The target was ribonuclease P protein component from Neisseria meningitidis serogroup A / serotype 4A.

Target sequence: MDYRFGRQYRLLKTDDFSSVFAFRNRRSRDLLQVSRSNGNGLDHPRIGLVVGKKTAKRANERNYMKRVIRDWFRLNKNRLPPQDFVVRVRRKFDRATAKQARAELAQLMFGNPATGCRKQA

Starting nanobody, numbered sequentially along the chain: DVQLQESGGGLVQAGGSLRLSCAASGSVSSFNVMGWWRQAPGKEREFVARINKGGNTELADSVKGRFTISIDSAENTLALQMNRLKPEDTAVYYCFASDSRLYWGQGTQVTVSS

Modelled complex:
């Protein structure tokens, strides 16, 4: 199994983020929100992260949250469909609440999208 | 416009086998990846297996050694051979295929009784 997390798994360009948001397929929980595309033309998923200063003022706090999400993705990407995912942090989480964040990731990333997932667009 | 149709589901005793098939309206050779996901009652949809255009396969840890995924280009189908079935394999199984878009089948029920 390849659990590495290279550039091929990352959304890097602004247009990639915009393309995901254009699908309007967004689900939220307490800490996290996940938007996803309908396919991506690849044989693997990609992920982009959004952690703003409004959510956490300190860079080390933002970097911690990014690392938690990236580590989760690295370990679980082989179980995700070939879609582009954008994970936005809605509320700051830290070491005490990281278990909740990982639970929300599983629910949002593995969960059934709205009925649009079963329709051909 | 791609359509996917699963078949081969049913009721089977624990320890038994089933073979699922997925017929595609488009050429199976044109997809970057095809595979199977499943959803048990009250649970999130979860990955089962995939096969990419180069023939490389990936299976979920829970099914490794028991399930095999393959493509039959002559019949234009994707197959999932499921051996040594367990009650926890009970779920609706969905075929998927991806090119620039992601396509899902309607699902076929697999029920494993103890």
């Amino acid at each position: 199994m390849d659990y590495r997390f290279g550039r091929q798994y990352r959304l890097l360009k602004t247009d990639d983020f915009s393309s995901v948001f254009a699908f309007r397929n967004r689900r939220s929980r307490d800490l996290l929100q996940v938007s996803r595309s309908n396919g991506n033309g690849l044989d693997h998923p990609r992920i982009g992260l959004v952690v703003g200063k409004k959510t956490a003022k300190r860079a080390n706090e933002r970097n911690y949250m990014k690392r938690v999400i990236r580590d989760w993705f690295r370990l679980n990407k082989n179980r995700l469909p070939p879609q582009d995912f954008v994970v936005r942090v809605r509320r700051k989480f830290d070491r005490a609440t990281a278990k909740q964040a990982r639970a929300e990731l599983a629910q949002l990333m593995f969960g059934n999208p709205a009925t649009g997932c079963r329709k051909q667009a | 416009d791609v359509q996917l149709q699963e078949s081969g589901g049913g009721l089977v005793q624990a320890g038994g086998s089933l073979r699922l098939s997925c017929a595609a309206s488009g050429s199976v050779s044109s997809f970057n990846v095809m595979g199977w996901w499943r959803q048990a009652p009250g649970k999130e949809r979860e990955f089962v297996a995939r096969i990419n255009k180069g023939g490389n396969t990936e299976l979920a840890d829970s099914v490794k050694g028991r399930f095999t995924i393959s493509i039959d280009s002559a019949e234009n189908t994707l197959a999932l051979q499921m051996n040594r079935l367990k009650p926890e394999d009970t779920a609706v199984y969905y075929c998927f295929a991806s090119d620039s878009r992601l396509y899902w089948g309607q699902g076929t029920q697999v029920t494993v009784s103890s």

The structures were modeled rather than measured, so every effect on binding should be read as a prediction.

Candidate 1 introduced S100→Y/R101→N into CDR3 of the nanobody, where S100 grazed the target loop N38–G41 and R101 grazed target N38 and G39. Computed binding held roughly level, and the starting design remained the incumbent. The new side chains were as peripheral as the old, suggesting that neither the added ring nor the lost charge mattered much.

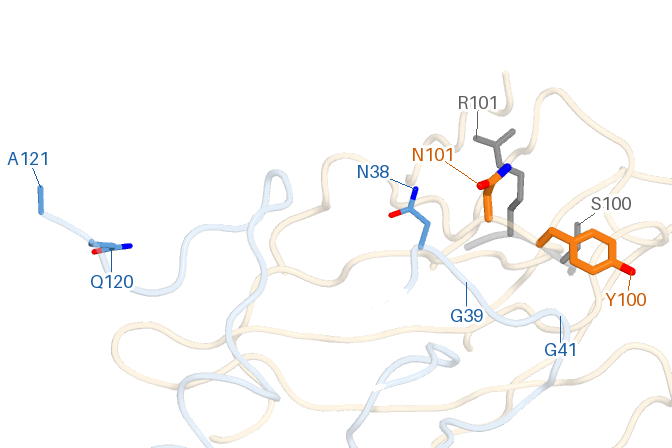
S100→Y/R101→N near target N38, G39 and G41, with old side chains in gray, new ones in orange and target residues in blue. These views use one predicted model apiece and draw its polar contacts as dashes; the text goes by what most predictions agree on, which may be fewer bonds.

Candidate 2 carried N52→Y/L102→D. In CDR2, N52 lay at the edge of contact with target D43, while L102 in CDR3 rested against target P82 and Q83. Computed binding went down sharply, and the pair was dropped. The complex could not be modeled reliably. A carboxylate is costly to bury against a proline ring, although the bulky tyrosine could also have been responsible.

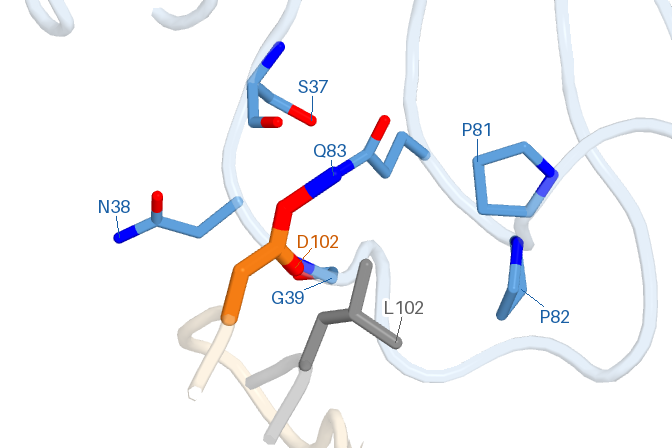
L102→D beside target N38, P82 and Q83.

S100→L/L102→V, candidate 3, changed the serine skirting target N38–G41 and the leucine lying on target P82 and Q83. Computed binding went down, leaving the incumbent in place. No dependable binding geometry emerged. Valine is shorter than leucine and branches close to the backbone, so it may have fitted the site poorly, but its effect was not separated from that of L100.

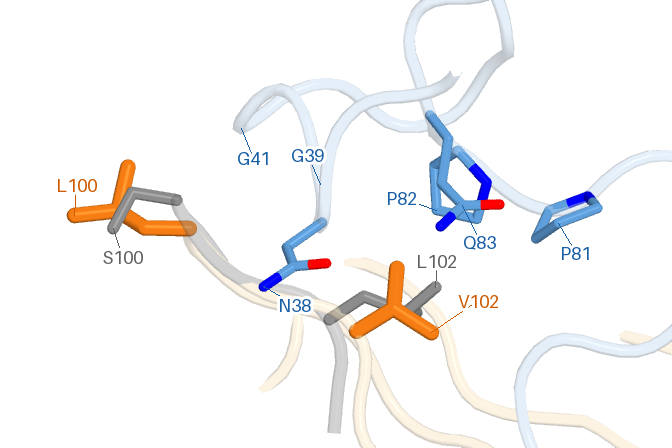
S100→L/L102→V with target N38, G39, G41, P82 and Q83.

In candidate 4, S98→F/L102→N replaced a CDR3 serine that lightly brushed target L42 and P82, along with the leucine on target P82 and Q83. This sent computed binding down, and the candidate was set aside. Its placement on the target was uncertain. A phenyl ring may have needed more room than position 98 offered; the pair said little about asparagine on its own.

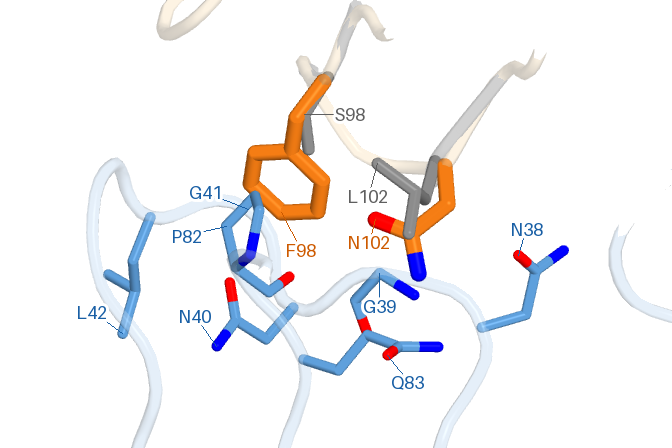
S98→F/L102→N laid onto the incumbent's pose, near target N38, L42, P82 and Q83.

Candidate 5 combined N52→M/L102→F, altering the marginal contact with target D43 and the packing against target P82 and Q83. Computed binding again went down, and the starting design stood. With no trustworthy pose, the cause remained open. Methionine offers an aspartate no good hydrogen-bond donor, and a rigid aromatic ring may have been an awkward substitute for leucine.

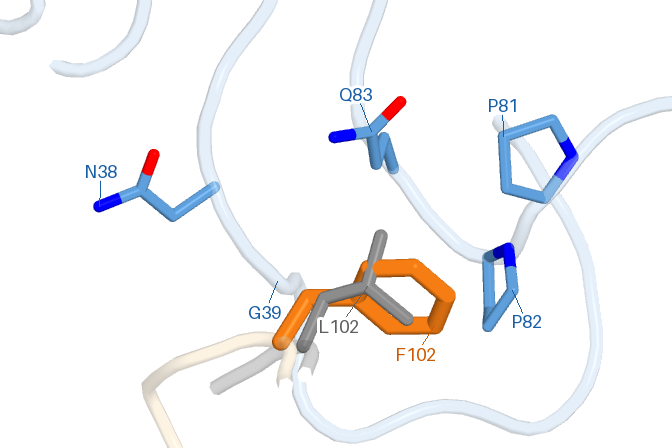
L102→F near target N38, P82 and Q83.

Candidate 6 made the CDR2 mutations R50→K/E58→I. R50 had only slight contact with target D43 and N78, and E58 with target M1 and N78. Computed binding went up, and this became the incumbent. I58 packed against target N78, while K50 stayed loosely near D43, N78 and L80. The nanobody's framework residue E44 lost its contact with target F110. Exchanging a loosely engaged carboxylate for a hydrophobic side chain that lay on the target plausibly helped, though the lysine may have shared in the gain.

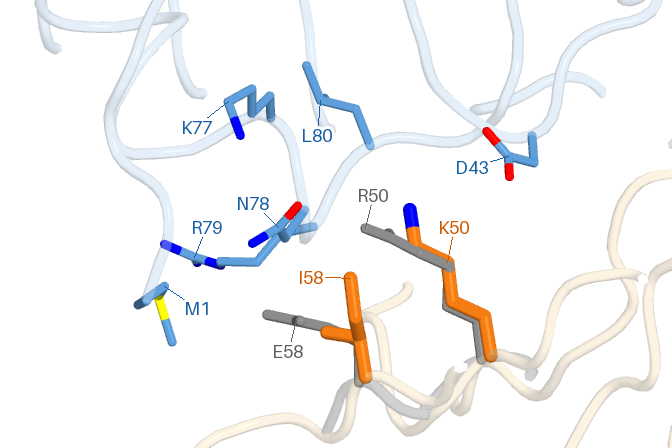
R50→K/E58→I with target M1, D43, N78 and L80.

K50→L/Y103→I followed as candidate 7. K50 bordered target D43, N78 and L80, whereas Y103 in CDR3 had no consistent target contact. The result was a steep drop in computed binding, so both original residues were kept. The nanobody could not be placed with confidence. Leucine removed a positive charge near an aspartate, and the tyrosine may have supported the shape of CDR3 without touching the target.

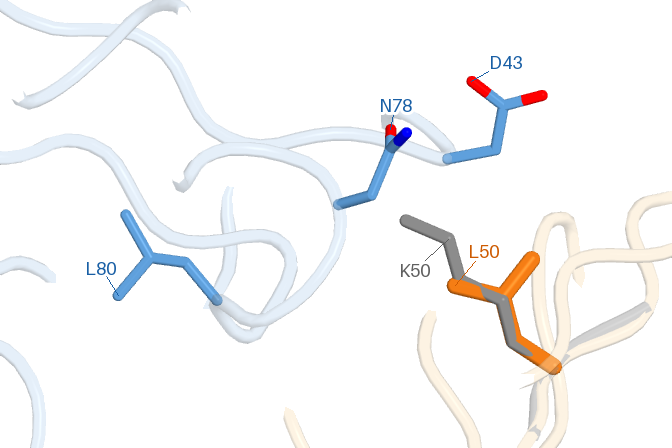
K50→L laid onto the incumbent's pose, beside target D43, N78 and L80.

Candidate 8 was N32→M/L102→M. N32 in CDR1 hydrogen-bonded to the backbone of target G41, and L102 still leaned on target P82 and Q83. Computed binding went up, and both methionines were carried forward. M32 traded the hydrogen bond for packing on target L42 and D43. M102 lay against target N38, G39 and Q83, and its backbone hydrogen-bonded to N38. Framework W37 of the nanobody no longer packed on target L80. The flexible, unbranched side chains probably conformed well to these target loops, but neither was tried alone.

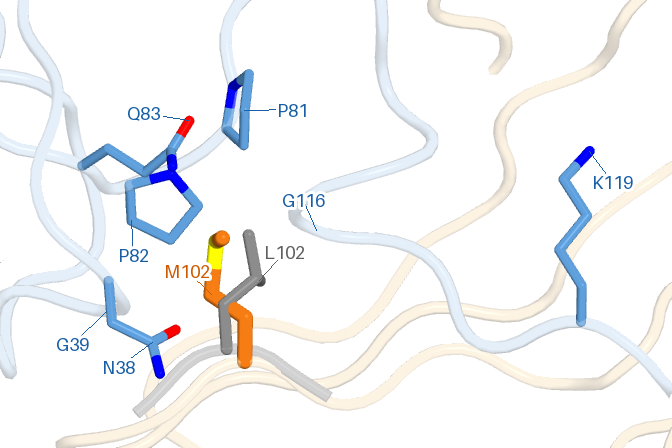
L102→M among target N38, G39, P82 and Q83.

Candidate 9 tested N52→K/F96→V. By then N52 both packed on and hydrogen-bonded to target D43, and F96 in CDR3 sat against target P82. Computed binding was essentially unchanged, and the incumbent was retained. K52 still touched D43 but without the hydrogen bond, and V96 made no stable contact. The nanobody's M102 gained a contact with target P81 and lost the one with G39. Attraction between lysine and aspartate may have offset the losses, although the contacts alone did not explain the tie.

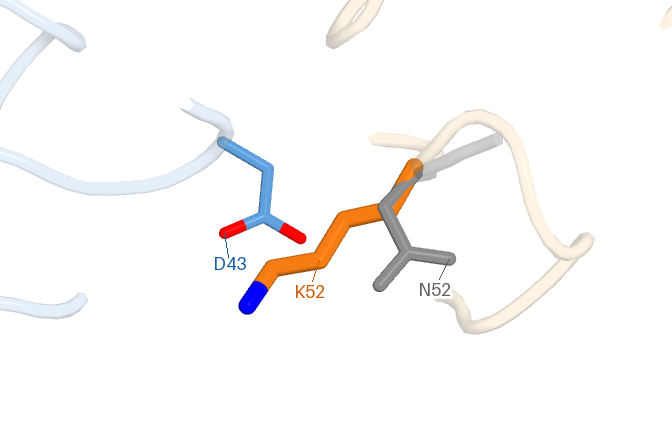
N52→K next to target D43.

In candidate 10, D99→N/M102→N altered two CDR3 residues. D99 shared a backbone-to-backbone hydrogen bond with target G41, while M102 bonded through its backbone to target N38 and packed on N38, G39 and Q83. Computed binding went up, making this the new incumbent. Both backbone bonds survived, and N102 exchanged methionine's packing for a hydrogen bond to the backbone of target P82. The nanobody's E44 lost a contact with target G111. A small amide suits an exposed backbone carbonyl, and neutralizing position 99 may also have helped. Asparagine at 102 had fared worse in candidate 4, perhaps because of the accompanying F98 or the different background.

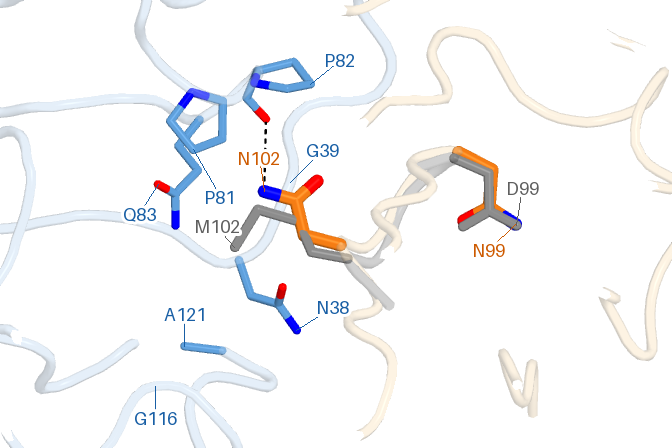
D99→N/M102→N with target N38, G39, P82 and Q83.

V33→A/F96→A, candidate 11, shortened two hydrophobic side chains. V33 in CDR1 had packed on target D43 and P82, and F96 on target P81 and P82. Computed binding went down a long way, and the pair was discarded. No reliable complex was obtained. Trimming both probably stripped too much nonpolar cover from the prolines. Since valine at 96 had been tolerated alongside K52, the phenyl ring itself was not necessarily what was missed.

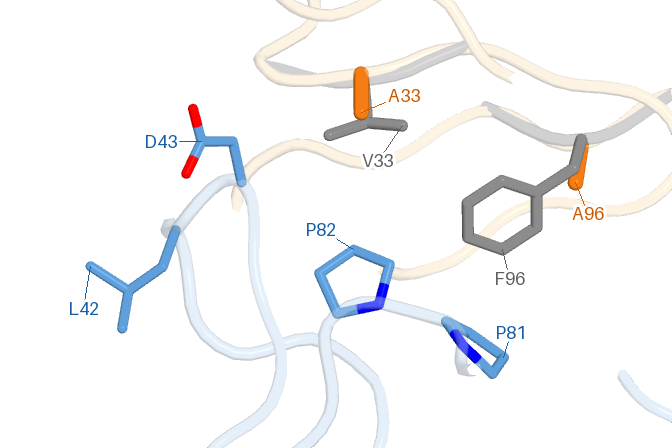
V33→A/F96→A laid onto the incumbent's pose, facing target D43, P81 and P82.

Candidate 12 introduced R101→H/N102→T. R101 only skimmed target N38, G39 and Q120, while N102 hydrogen-bonded to target N38 and the P82 backbone. Computed binding went down markedly, and the incumbent stayed. The modeled pose was too uncertain to interpret. Position 101 had accepted a change in candidate 1, so threonine was the likelier cause: its hydroxyl has less reach than an asparagine amide.

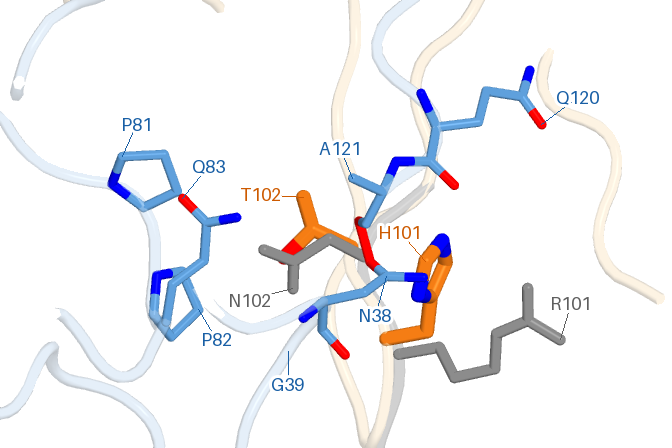
R101→H/N102→T laid onto the incumbent's pose, near target N38, P82 and Q120.

Candidate 13, S100→T/N102→P, changed the serine at the fringe of target N38–G41 and the asparagine bridging target N38 and P82. A large fall in computed binding followed, and neither mutation was kept. The modeling did not settle on a binding mode. Proline has no backbone NH or side-chain donor and restricts loop geometry, so it may have disrupted both bonds at 102.

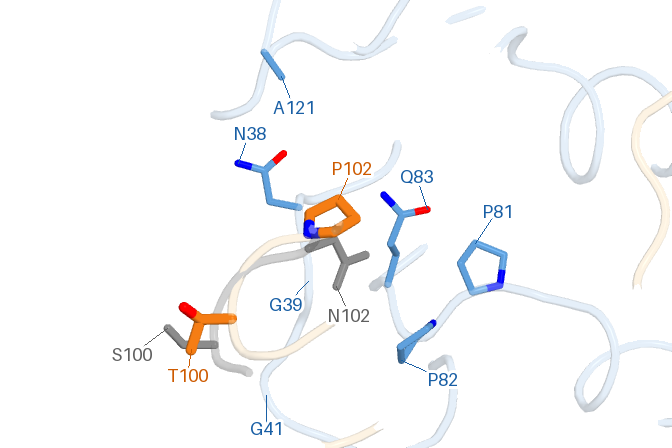
S100→T/N102→P beside target N38, G39, G41 and P82.

With S98→L/S100→D, candidate 14 replaced S98, which now packed on target P82, and S100, still only loosely beside target N38–G41. Computed binding went down substantially, so the serines remained. The position of the nanobody was poorly defined. As with phenylalanine earlier, a larger residue at 98 may have crowded P82. The aspartate could also have been unfavorable near the loop's backbone carbonyls.

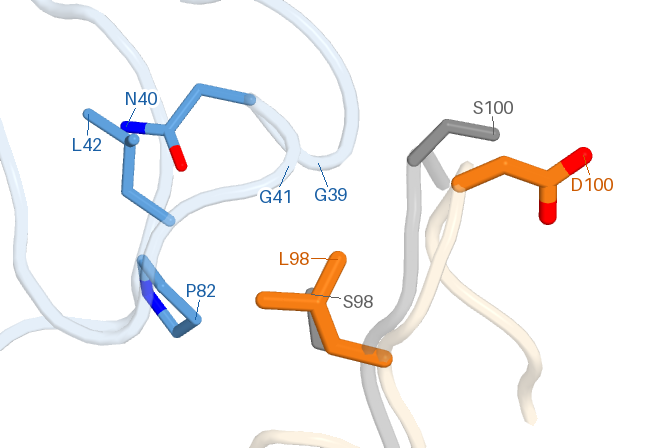
S98→L/S100→D with target G39, G41, L42 and P82.

Candidate 15 carried N99→P/N102→W, at the residues hydrogen-bonded to target G41 and to target N38 and P82, respectively. Here computed binding went down heavily, and the incumbent was unchanged. No credible pose resulted. Proline could have distorted the backbone pairing with G41, and tryptophan may have been too large for the site at 102.

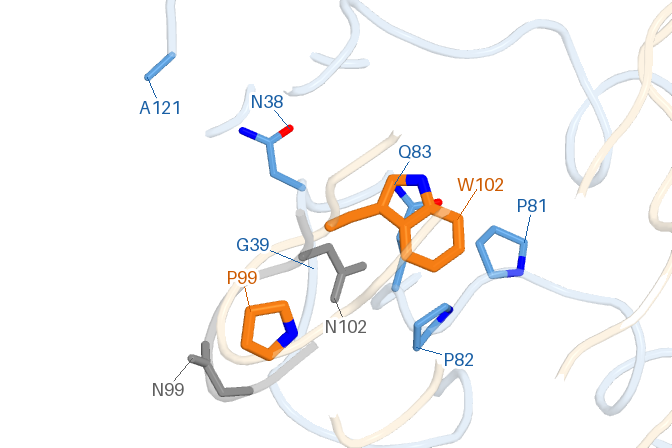
N99→P/N102→W near target N38, G39, P82 and Q83.

In candidate 16, V33→L/N102→K lengthened the valine resting on target D43 and P82 and the asparagine linked to target N38 and P82. Computed binding went down by a wide margin, and the candidate was not pursued. The interface could not be modeled with any certainty. Leucine may have overfilled the space at 33, or lysine may have carried its charged tip past the carbonyl that asparagine reached.

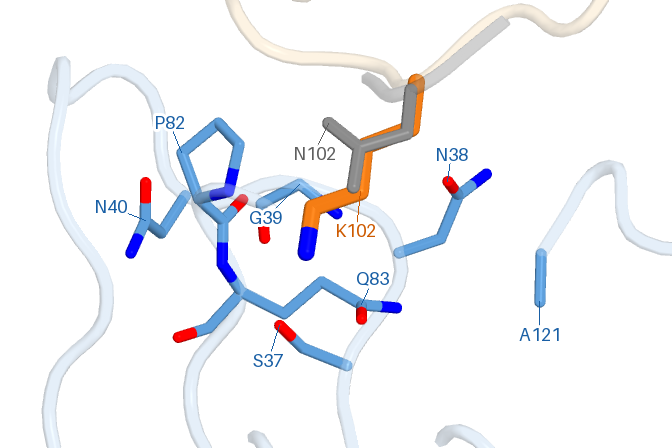
N102→K laid onto the incumbent's pose, beside target N38, P82 and Q83.

Candidate 17 paired S98→W/N102→L, changing the serine against target P82 and the asparagine bonded to target N38 and the P82 backbone. Computed binding dropped far below that of the incumbent, which was kept. Again there was no dependable structure. The loss fitted the idea that position 98 has little spare room, but leucine at 102 also removed a side-chain donor.

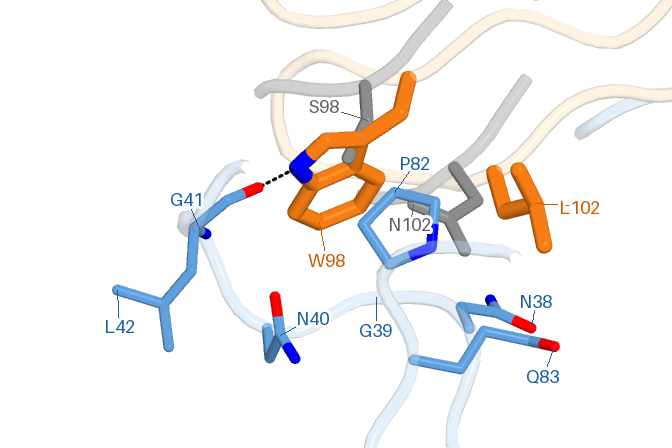
S98→W/N102→L with target N38, L42, P82 and Q83.

K50→R/N102→L, candidate 18, restored two starting residues. In the incumbent, K50 packed on target N78 and hydrogen-bonded to its backbone, while N102 bonded to target N38 and the P82 backbone. Computed binding went down sharply, and both reversions were rejected. R50 merely brushed target D43, P45, K77, N78 and L80. L102 kept the backbone bond to N38 and packed on P82 and Q83, but made no bond to P82. Elsewhere in the nanobody, W37 regained target L80 and F96 lost target P81. The loss of the hydrogen bonds to the target backbone at N78 and P82 was the likely cause, though their shares could not be separated.

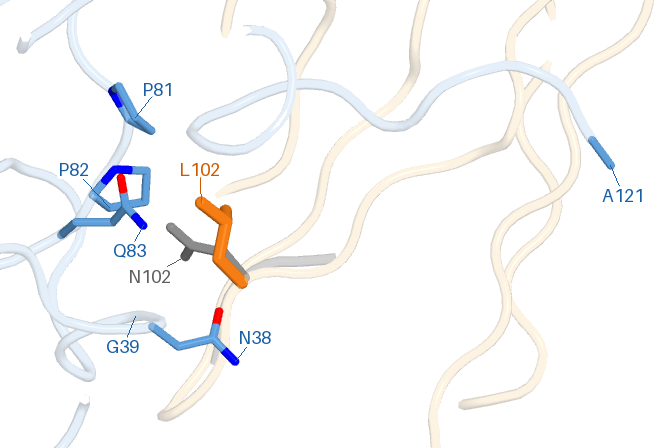
N102→L near target N38, P81, P82 and Q83.

The best design overall was candidate 10, which differed from the start by N32→M/R50→K/E58→I/D99→N/L102→N. Its computed binding was far above that of the starting nanobody, and its interface was predicted with moderate confidence.

Final sequence: DVQLQESGGGLVQAGGSLRLSCAASGSVSSFMVMGWWRQAPGKEREFVAKINKGGNTILADSVKGRFTISIDSAENTLALQMNRLKPEDTAVYYCFASNSRNYWGQGTQVTVSS

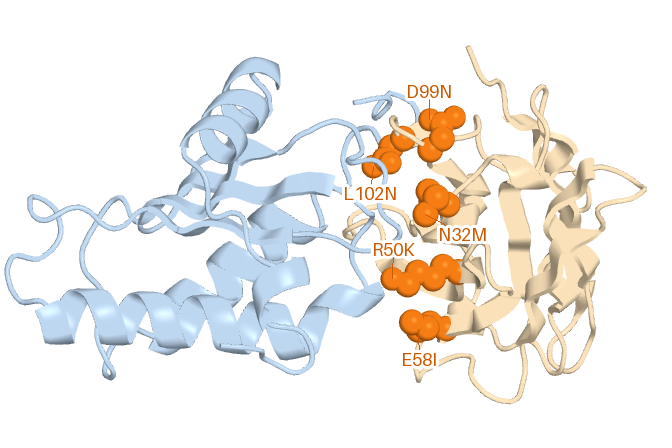
The final complex, with the target in pale blue, the nanobody in pale orange and side chains that differ from the start as orange spheres.

For this target, the predictions favored nonpolar cover over P81 and P82, surrounded by hydrogen bonds to nearby loops. Nanobody V33, W37 and F96 provided that cover, with a small serine at 98 fitting against P82. Along the target's N38–D43 loop, the favored arrangement had a flexible hydrophobic methionine at nanobody position 32, an amide at 52 facing D43, and the backbone of N99 paired with G41. Asparagine at 102 linked target N38 to the P82 backbone, and methionine also served at that position. Target N78 was best met by lysine at 50 and a hydrophobic isoleucine at 58, while framework F47 and W104 rested on target R79 and K119.

The predictions argued against bulky residues at nanobody position 98, trimming 33 and 96 together, proline at 99 or 102, and charged, aromatic or β-branched side chains at 102. Positions 100 and 101 contributed little direct contact and tolerated tyrosine and asparagine in the starting design. Because all mutations were made in pairs, these preferences for individual positions remain inferences.